Target: DUF4440 domain-containing protein, from Bacteria (possibly one domain of it).

Target sequence: MKFVIAVLLVFSTTAYGSYTTDEAEIIALLEKESTSWRQGDLEAHAECWNIQPYSRILVSEVNGTVRDIPPQIMVSPPPGAAGQGGTFEHSDYRFSVVGDSAWVSHHEVATASDGDKTYSYEIRLLERFNNEWKLVGQSIHIYDYGWDEGLMMPD

Starting binder, a minibinder of 66 residues: MRKFTPEEIEELRELFSRMIKYAGEEMAERLRKVVNSDDPEDVEEFFDYLESMGGLFNAEGRPLIQ

Predicted structure:
Amino acid sequence: MKFVIAVLLVFSTTAYGSYTTDEAEIIALLEKESTSWRQGDLEAHAECWNIQPYSRILVSEVNGTVRDIPPQIMVSPPPGAAGQGGTFEHSDYRFSVVGDSAWVSHHEVATASDGDKTYSYEIRLLERFNNEWKLVGQSIHIYDYGWDEGLMMPD
Amino acid sequence: MRKFTPEEIEELRELFSRMIKYAGEEMAERLRKVVNSDDPEDVEEFFDYLESMGGLFNAEGRPLIQ
């Protein structure tokens, strides 16, 4: 079961019906977070995060560089750092939810306004505060090509 | 403010030019102004600003956070 963004006779590509309540709430939070960043809705984006002393954001790039992003960027980014537009698709979720702590991994395809694509697998670290799930950490593993295609390099 | 050689200034202009399509509207406008500026100090000031973002863009001008 699903859902859903659905049009009348169209199956949703989102698999809501397979998820627990906690998992569905986390998915909705991640959708809100990725949407708000692209829209430049900084208030909505900041609401998805609860930065803690142990919060960390790591990004592994295709060339092997690892970036350690100051977590404060997620709640108070410089003007214009967000709002790039484009679209995204999250898929391939895997959850571990234990009490008020959770970790989820998922795939992302990010499509820029000109159609240029970026591919990543991500790990999102979450905790529940005041009965709401919030992000406390993130690890982003960017690749450009071929994860599911036997590592073929598209042009 | 870090001072750069003329060669480094041009490399930064090329980097900033690549960033335009990935930036939000406000930053894209700033990037266009800096790229078209004849004043290398504008490039140096903008570099310092970008460093304050904690490396949110890579050497190819692509965003690290999406």

Every structure and every effect on binding described here is computed, not measured in an experiment.

Trial 1: Gly24Glu

Gly24 sits in the binder's loop between helix 1 and helix 2. What happens when this residue, which has no side chain, becomes a long, negatively charged glutamate?

Result: Gly24Glu is predicted to destabilize the complex by a large margin, so the starting design remains the current lead. Gly24 pairs backbone to backbone with the target's Gly80 through a hydrogen bond. With glutamate, the model finds no placement it trusts, so that bond can't be counted on. A likely reason is size: the new side chain adds bulk where the binder had none.

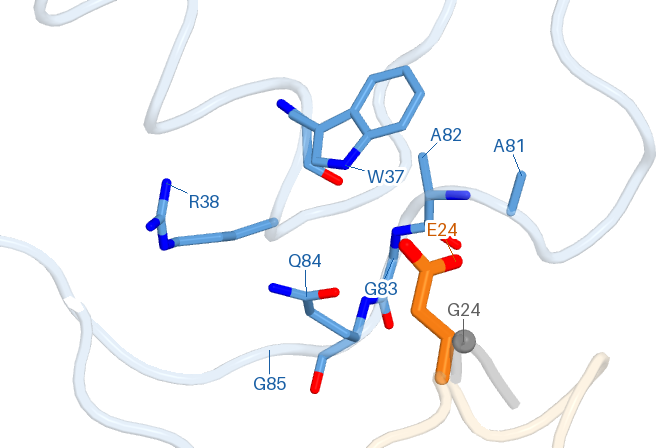
Close-up of Gly24Glu, with the old side chain gray, the new one orange and nearby target residues, including Trp37, Arg38, Gly83 and Gln84, blue. Dashes in these pictures mark polar contacts in a single prediction; the text goes by what most predictions agree on, which may be fewer bonds.

Trial 2: Asn58Tyr

Asn58 lies in the loop after the binder's helix 3. Does a large aromatic ring serve better here than a small polar amide?

Result: By the model, Asn58Tyr is much less likely to bind, and the current lead is unchanged. Asn58 forms a hydrogen bond with the target's Glu61. The tyrosine variant has no dependable predicted pose, so nothing shows that bond being replaced. Tyrosine is far bulkier than asparagine, which may be why it is poorly tolerated.

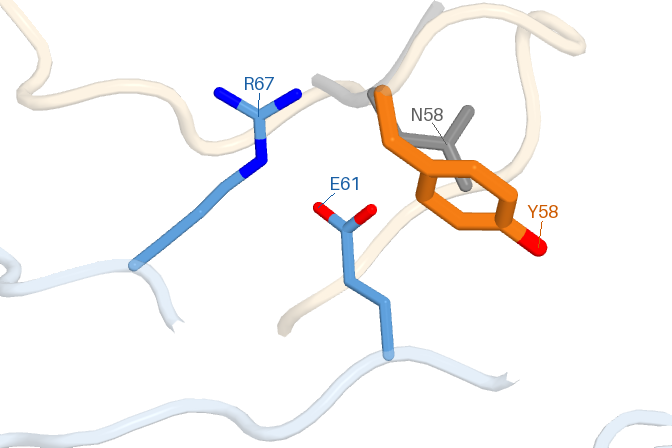
Close-up of Asn58Tyr beside the target's Glu61 and Arg67.

Trial 3: Arg62Ile

Arg62 is in the same long loop, nearer the binder's C-terminus. What if its positive charge gives way to a purely hydrophobic side chain?

Result: Predicted affinity falls sharply with Arg62Ile, and the mutation is dropped. Arg62 makes a salt bridge with the target's Asp116 and a hydrogen bond to the target's Thr118. Isoleucine can form neither through its side chain, and the model can't place the variant reliably. Losing the charge that answers Asp116 is the probable cause.

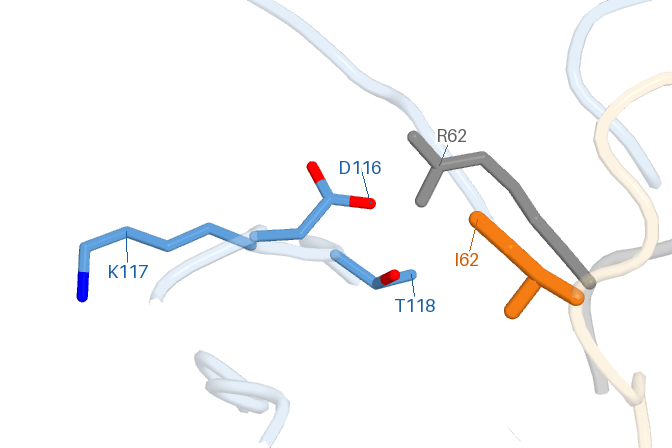
Close-up of Arg62Ile, laid onto the earlier pose, with the target's Asp116, Lys117 and Thr118.

Trial 4: Asp48Glu/Asn58Asp/Ala59Leu

Three mutations arrive together: Asp48Glu in helix 3, then Asn58Asp and Ala59Leu in the loop that follows. How does the set fare?

Result: A large predicted loss follows, and the current lead stands. Neither Asp48 nor Ala59 has a steady contact with the target, whereas Asn58 hydrogen-bonds to the target's Glu61. No trustworthy pose emerges for the triple variant. Aspartate at 58 would bring a negative charge toward negative Glu61, a plausible source of trouble, but the three effects can't be separated.

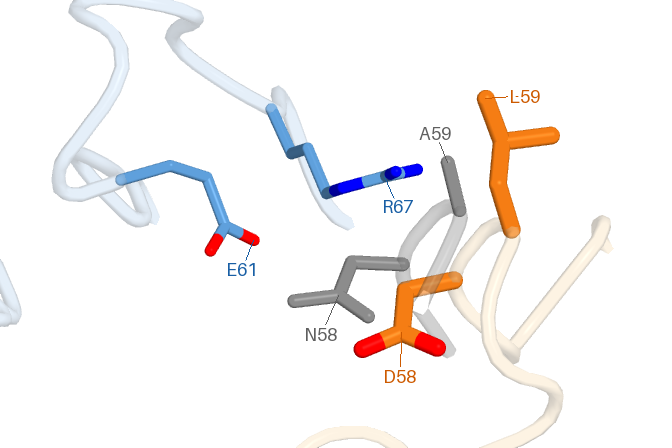
Close-up of Asn58Asp and Ala59Leu near the target's Glu61 and Arg67.

Trial 5: Leu56Phe/Arg62Met/Ile65Val

All three positions lie in the binder's C-terminal loop. Leu56Phe enlarges a hydrophobic side chain, Ile65Val trims one, and Arg62Met removes a charge. Is the combination an improvement?

Result: The triple variant is predicted to bind far worse than the current lead, which is kept. Before the change, Leu56 rests against the target's Ile69 and Ile73, Ile65 against its Trp37 and Met74, and Arg62 bonds with its Asp116 and Thr118. The model offers no firm pose afterwards. Methionine can't replace arginine's salt bridge, which may matter here, though the blame can't be divided.

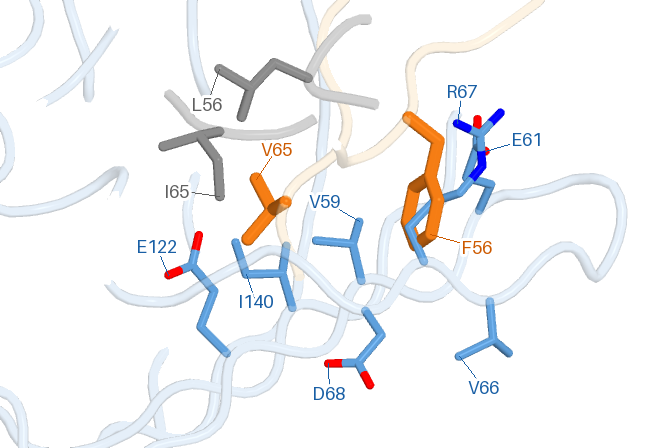
Close-up of Leu56Phe and Ile65Val, laid onto the earlier pose, with target residues including Val59, Glu61, Arg67 and Ile140.

Trial 6: Glu25Arg

Glu25 is at the start of the binder's helix 2. What does reversing its charge do?

Result: Glu25Arg is predicted to destabilize the complex, plainly though less drastically than the mutations before it. The lead does not change. Glu25 has only a marginal contact with the target's Gly83, and the arginine variant lacks a reliable pose. The contacts don't explain the loss.

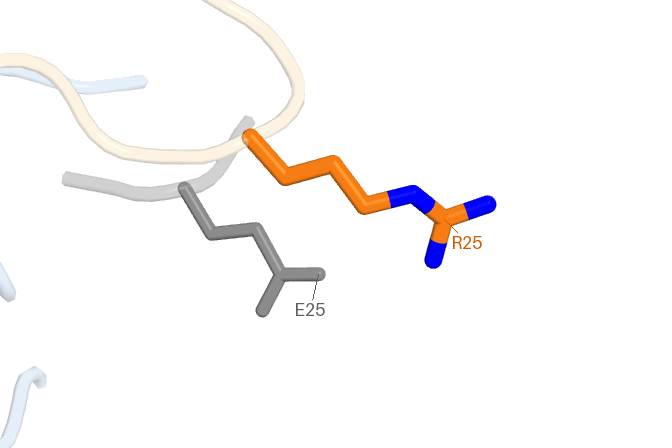
Close-up of Glu25Arg, where no target residue is close enough to be drawn.

Trial 7: Arg30Lys

Arg30 is further along helix 2. Can exchanging one positively charged side chain for another make any difference?

Result: Yes, a clear predicted gain, and Arg30Lys is carried forward in the new current lead. The contacts give no reason for it. Neither arginine nor lysine touches the target steadily at this position, and elsewhere the binder's Tyr49 even loses its packing against the target's Pro78.

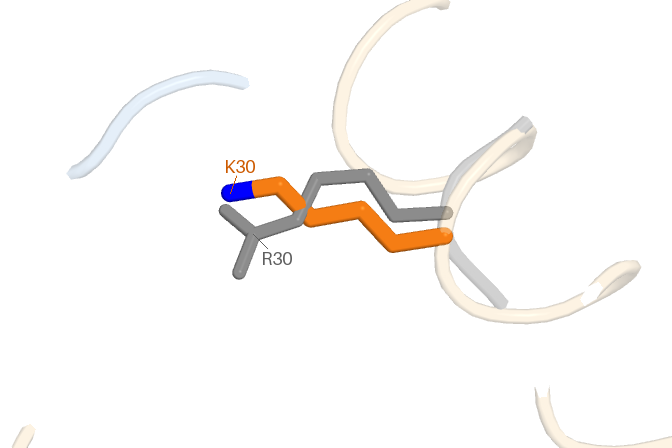
Close-up of Arg30Lys, where no target residue is close enough to be drawn.

Trial 8: Leu64Lys

Leu64 is close to the binder's C-terminus. How does a charged lysine perform in place of this hydrophobic residue?

Result: The model rates Leu64Lys much less likely to bind, so the lead keeps its leucine. Leu64 packs against the target's Val59, Glu61 and Arg67. Lysine leaves the complex without a dependable pose. It would set a positive charge near the target's positive Arg67, and that repulsion may contribute.

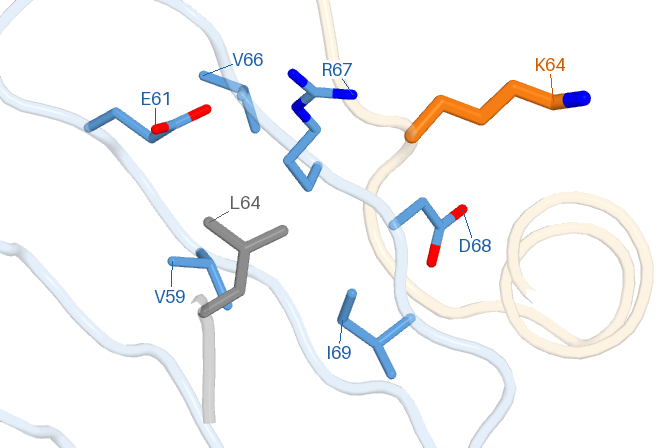
Close-up of Leu64Lys, laid onto the earlier pose, with target residues including Val59, Glu61, Arg67 and Ile69.

Trial 9: Tyr22Arg

Tyr22 is at the end of the binder's helix 1. Could arginine, long and positively charged, do the work of this aromatic residue?

Result: Tyr22Arg brings a steep drop in predicted affinity and is not kept. Tyr22 lies against the target's Ala112 and hydrogen-bonds to its Asp116. Arginine might be expected to attract negative Asp116, yet no convincing pose results. Perhaps charge alone doesn't make up for the lost aromatic ring.

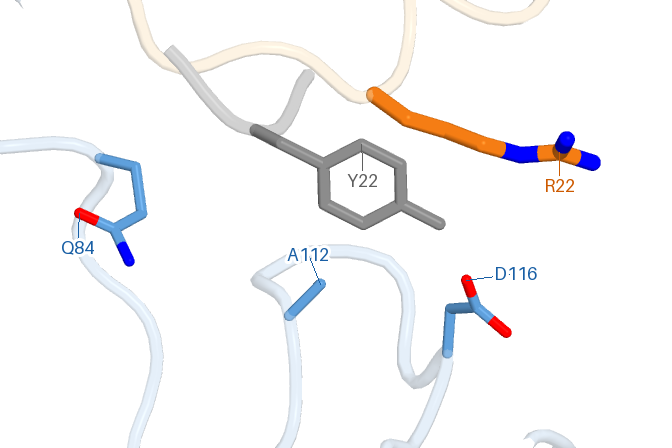
Close-up of Tyr22Arg, laid onto the earlier pose, with the target's Gln84, Ala112 and Asp116.

Trial 10: Lys21Tyr/Tyr22Glu/Pro63Tyr

Two neighbors at the end of helix 1 change along with a proline in the C-terminal loop. What do Lys21Tyr, Tyr22Glu and Pro63Tyr do together?

Result: Together they are predicted to weaken binding severely, and the current lead holds. Lys21 packs on the target's Asp114 and forms salt bridges with Asp114 and Asp116, Tyr22 touches Ala112 and hydrogen-bonds to Asp116, and Pro63 only grazes Ile142. The variant has no reliable pose. The set removes a positive charge and adds a negative one facing two target aspartates, a likely handicap, but no single mutation can be singled out.

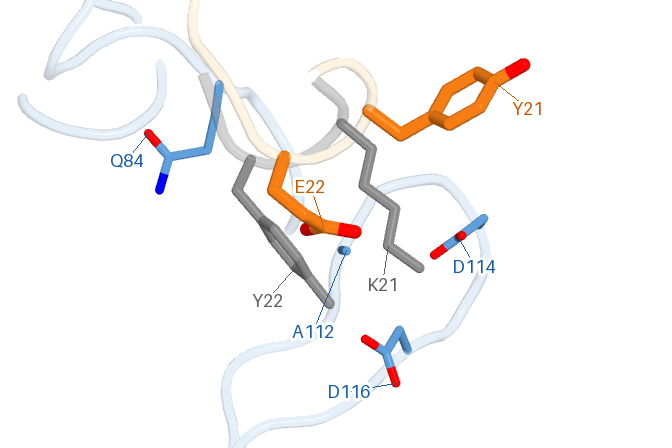
Close-up of Lys21Tyr and Tyr22Glu, laid onto the earlier pose, with the target's Gln84, Ala112, Asp114 and Asp116.

Trial 11: Met53Tyr

Met53 is near the end of the binder's helix 3. Is a flexible hydrophobic chain or an aromatic ring the better choice?

Result: Met53Tyr is predicted to stabilize the complex by a clear margin and joins the current lead. Methionine packs on the target's Pro78; tyrosine keeps that contact and adds Ile73. Elsewhere, the binder's Met27 now reaches Pro78 and its Gln66 packs on Thr118. A broad aromatic ring probably suits this proline and isoleucine surface.

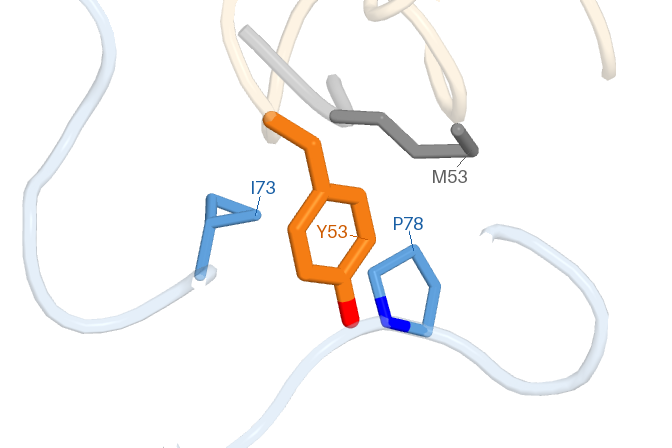
Close-up of Met53Tyr with the target's Ile73 and Pro78.

Trial 12: Gln66Leu

Gln66 is the binder's last residue. What follows if its polar side chain becomes a hydrophobic one?

Result: On its own, Gln66Leu is predicted to bind much worse, so glutamine stays. In the current lead, Gln66 packs on the target's Thr118 and hydrogen-bonds to it. The leucine variant has no well-defined pose. Loss of a polar side chain beside polar Thr118 may play a part.

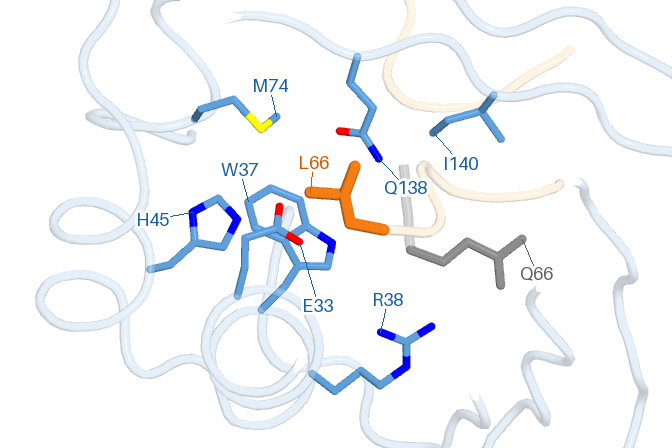
Close-up of Gln66Leu with target residues including Trp37, Arg38, Met74 and Ile140.

Trial 13: Phe46Tyr/Ala59Asp/Gln66Leu

Gln66Leu returns, now accompanied by Phe46Tyr in helix 3 and Ala59Asp in the loop after it. Does the company matter?

Result: It does: the trio gives a clear predicted gain, and all three mutations enter the current lead. Asp59 forms a salt bridge with the target's Arg67, where Ala59 had only a fleeting contact. Leu66 packs on the target's Thr118, Ile140 and Ile142, while its backbone hydrogen-bonds to Arg38. Tyr46, like Phe46, has no steady contact. Tyr49 regains Pro78, and Ile65 adds Ile73. The new pair of opposite charges probably helps, but the gain belongs to the set.

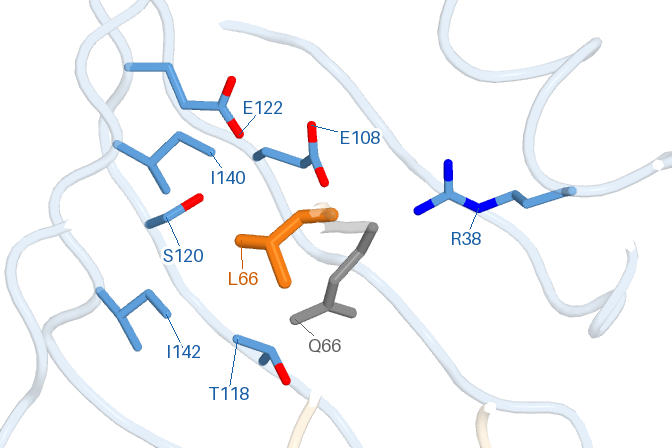
Close-up of Gln66Leu with target residues including Arg38, Thr118, Ile140 and Ile142.

Trial 14: Lys21His/Ala23Leu/Gly24Val

Three neighbors change where helix 1 runs into the loop: Lys21His, Ala23Leu and Gly24Val. How well does the binder take it?

Result: Badly, by the model: a large predicted loss, and the lead is retained. Lys21 packs on Asp114 and has salt bridges to the target's Asp114 and Asp116, Gly24 shares a backbone hydrogen bond with Gly80, and Ala23 lies only at the fringe of Gly80 and Gln84. The prediction gives no solid pose. Added bulk at 23 and 24 may be one problem, although the mutations weren't tested separately.

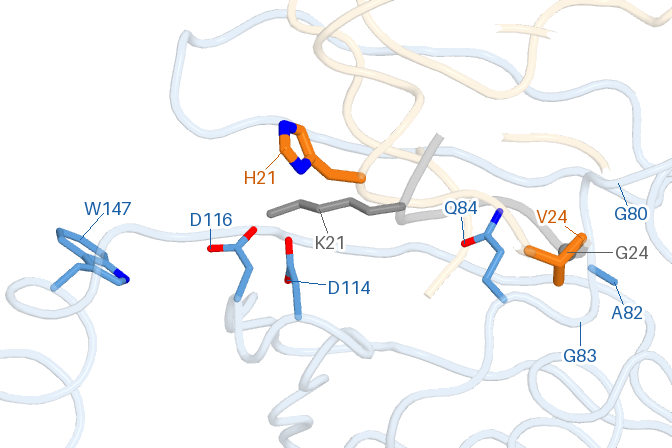
Close-up of Lys21His and Gly24Val with target residues including Gly80, Gln84, Asp114 and Asp116.

Trial 15: Leu64Met

Leu64 is tested again, this time against another hydrophobic residue. Is methionine close enough to leucine?

Result: Not according to the model, which predicts a far less stable complex; Leu64 remains. It packs on the target's Val59, Glu61, Arg67 and Ile69, and the methionine variant can't be placed with confidence. Since methionine is also hydrophobic, the side chain's shape seems to count too.

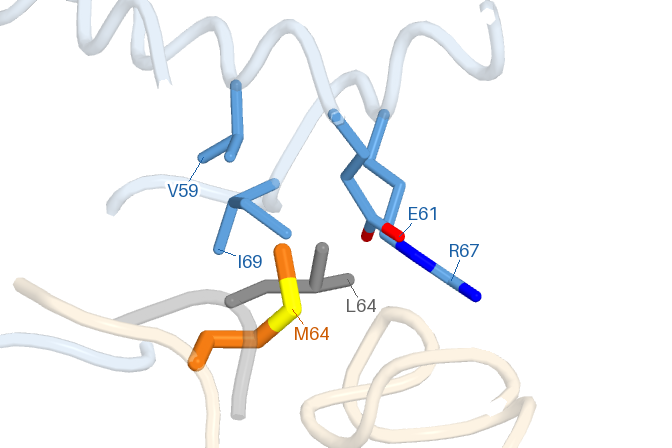
Close-up of Leu64Met with the target's Val59, Glu61, Arg67 and Ile69.

Trial 16: Ala23Tyr/Tyr49Ile/Tyr53Leu

This set adds an aromatic residue in the loop, Ala23Tyr, and removes two from helix 3, Tyr49Ile and Tyr53Leu. Is that a fair exchange?

Result: The set is predicted to bind much worse, and the current lead survives. Here the binder shifts on the target. Tyr23 packs on Gln84 and Leu53 on Gly80, but Tyr49 and Tyr53 both give up Pro78, and Lys21 loses its packing on Asp114 and its salt bridges with Asp114 and Asp116. New contacts from Leu56, Phe57 and Pro63 don't compensate. Lost charge pairing is a likely factor, with the mutations' shares unknown.

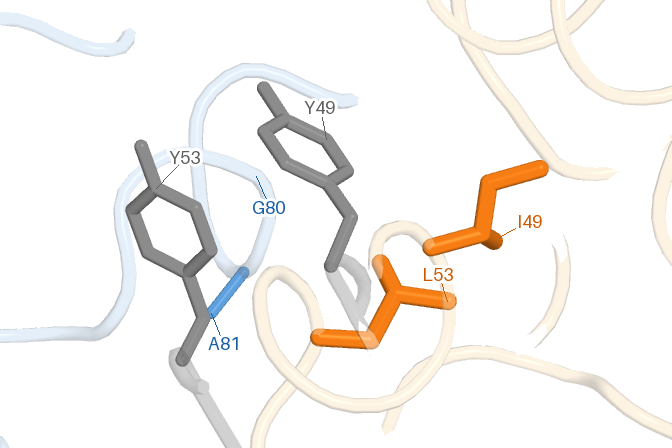
Close-up of Tyr49Ile and Tyr53Leu, with the old binder laid onto the new pose and the target's Gly80 and Ala81.

Trial 17: Glu26Val

Glu26 is in the binder's helix 2. Can a small hydrophobic residue replace it?

Result: Glu26Val causes a large fall in predicted affinity and is left out. Glu26 packs on the target's Pro79, and the valine variant yields no pose worth relying on. Valine is shorter and may reach the proline less well, but one contact hardly accounts for so large a loss.

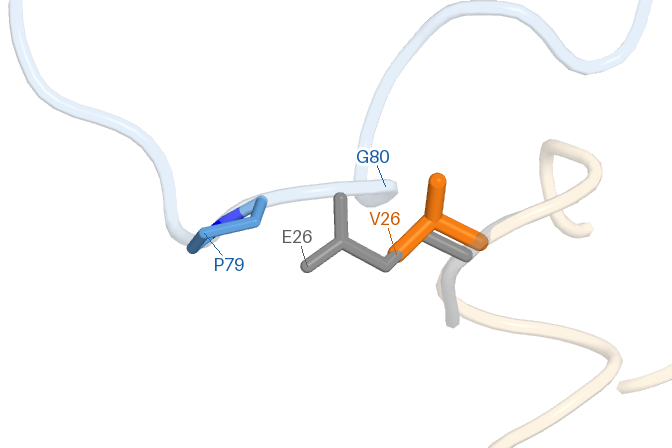
Close-up of Glu26Val, laid onto the earlier pose, with the target's Pro79 and Gly80.

The final design

The best design overall is the lead from trial 13, carrying Arg30Lys, Phe46Tyr, Met53Tyr, Ala59Asp and Gln66Leu. It is predicted to bind far better than the starting binder.

Final sequence: MRKFTPEEIEELRELFSRMIKYAGEEMAEKLRKVVNSDDPEDVEEYFDYLESYGGLFNDEGRPLIL

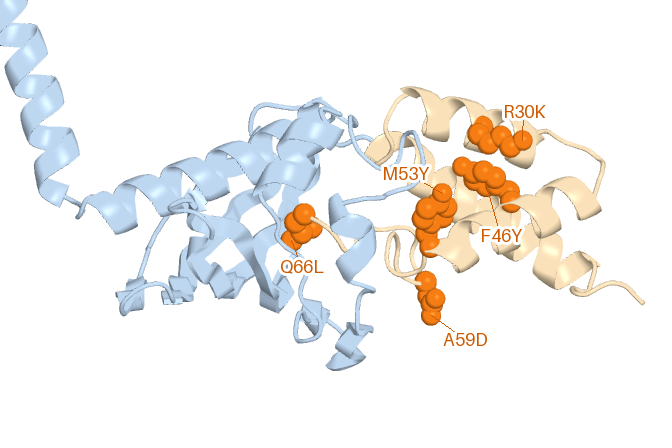
The whole final complex, with the target pale blue, the binder pale orange and the side chains that differ from the start shown as orange spheres.

What this target wants from a binder

The predictions favor positive charge facing the target's Asp114 and Asp116. Arg62 has the firmest support, since Arg62Ile fails alone; Lys21 was changed only in sets. Tyr22 beside them should stay aromatic, as arginine fails there. Near the target's Arg67, a negative residue such as Asp59 looks useful, though it was gained as part of a trio.

Around the target's Pro78, an aromatic residue at 53 is favored over methionine, and Tyr49 appears worth keeping. Leu64 should remain leucine: both lysine and methionine fail. Leu66 suits the patch formed by Thr118, Ile140 and Ile142, but only in the company of Tyr46 and Asp59, not alone in the earlier lead.

Keep position 24 as glycine, avoiding side chains there, and position 58 as asparagine, avoiding tyrosine and probably aspartate. Keep Glu25 and Glu26 as well, even though their contacts don't fully show why. Arg30Lys is a reminder that a predicted gain can come from a residue that never steadily touches the target.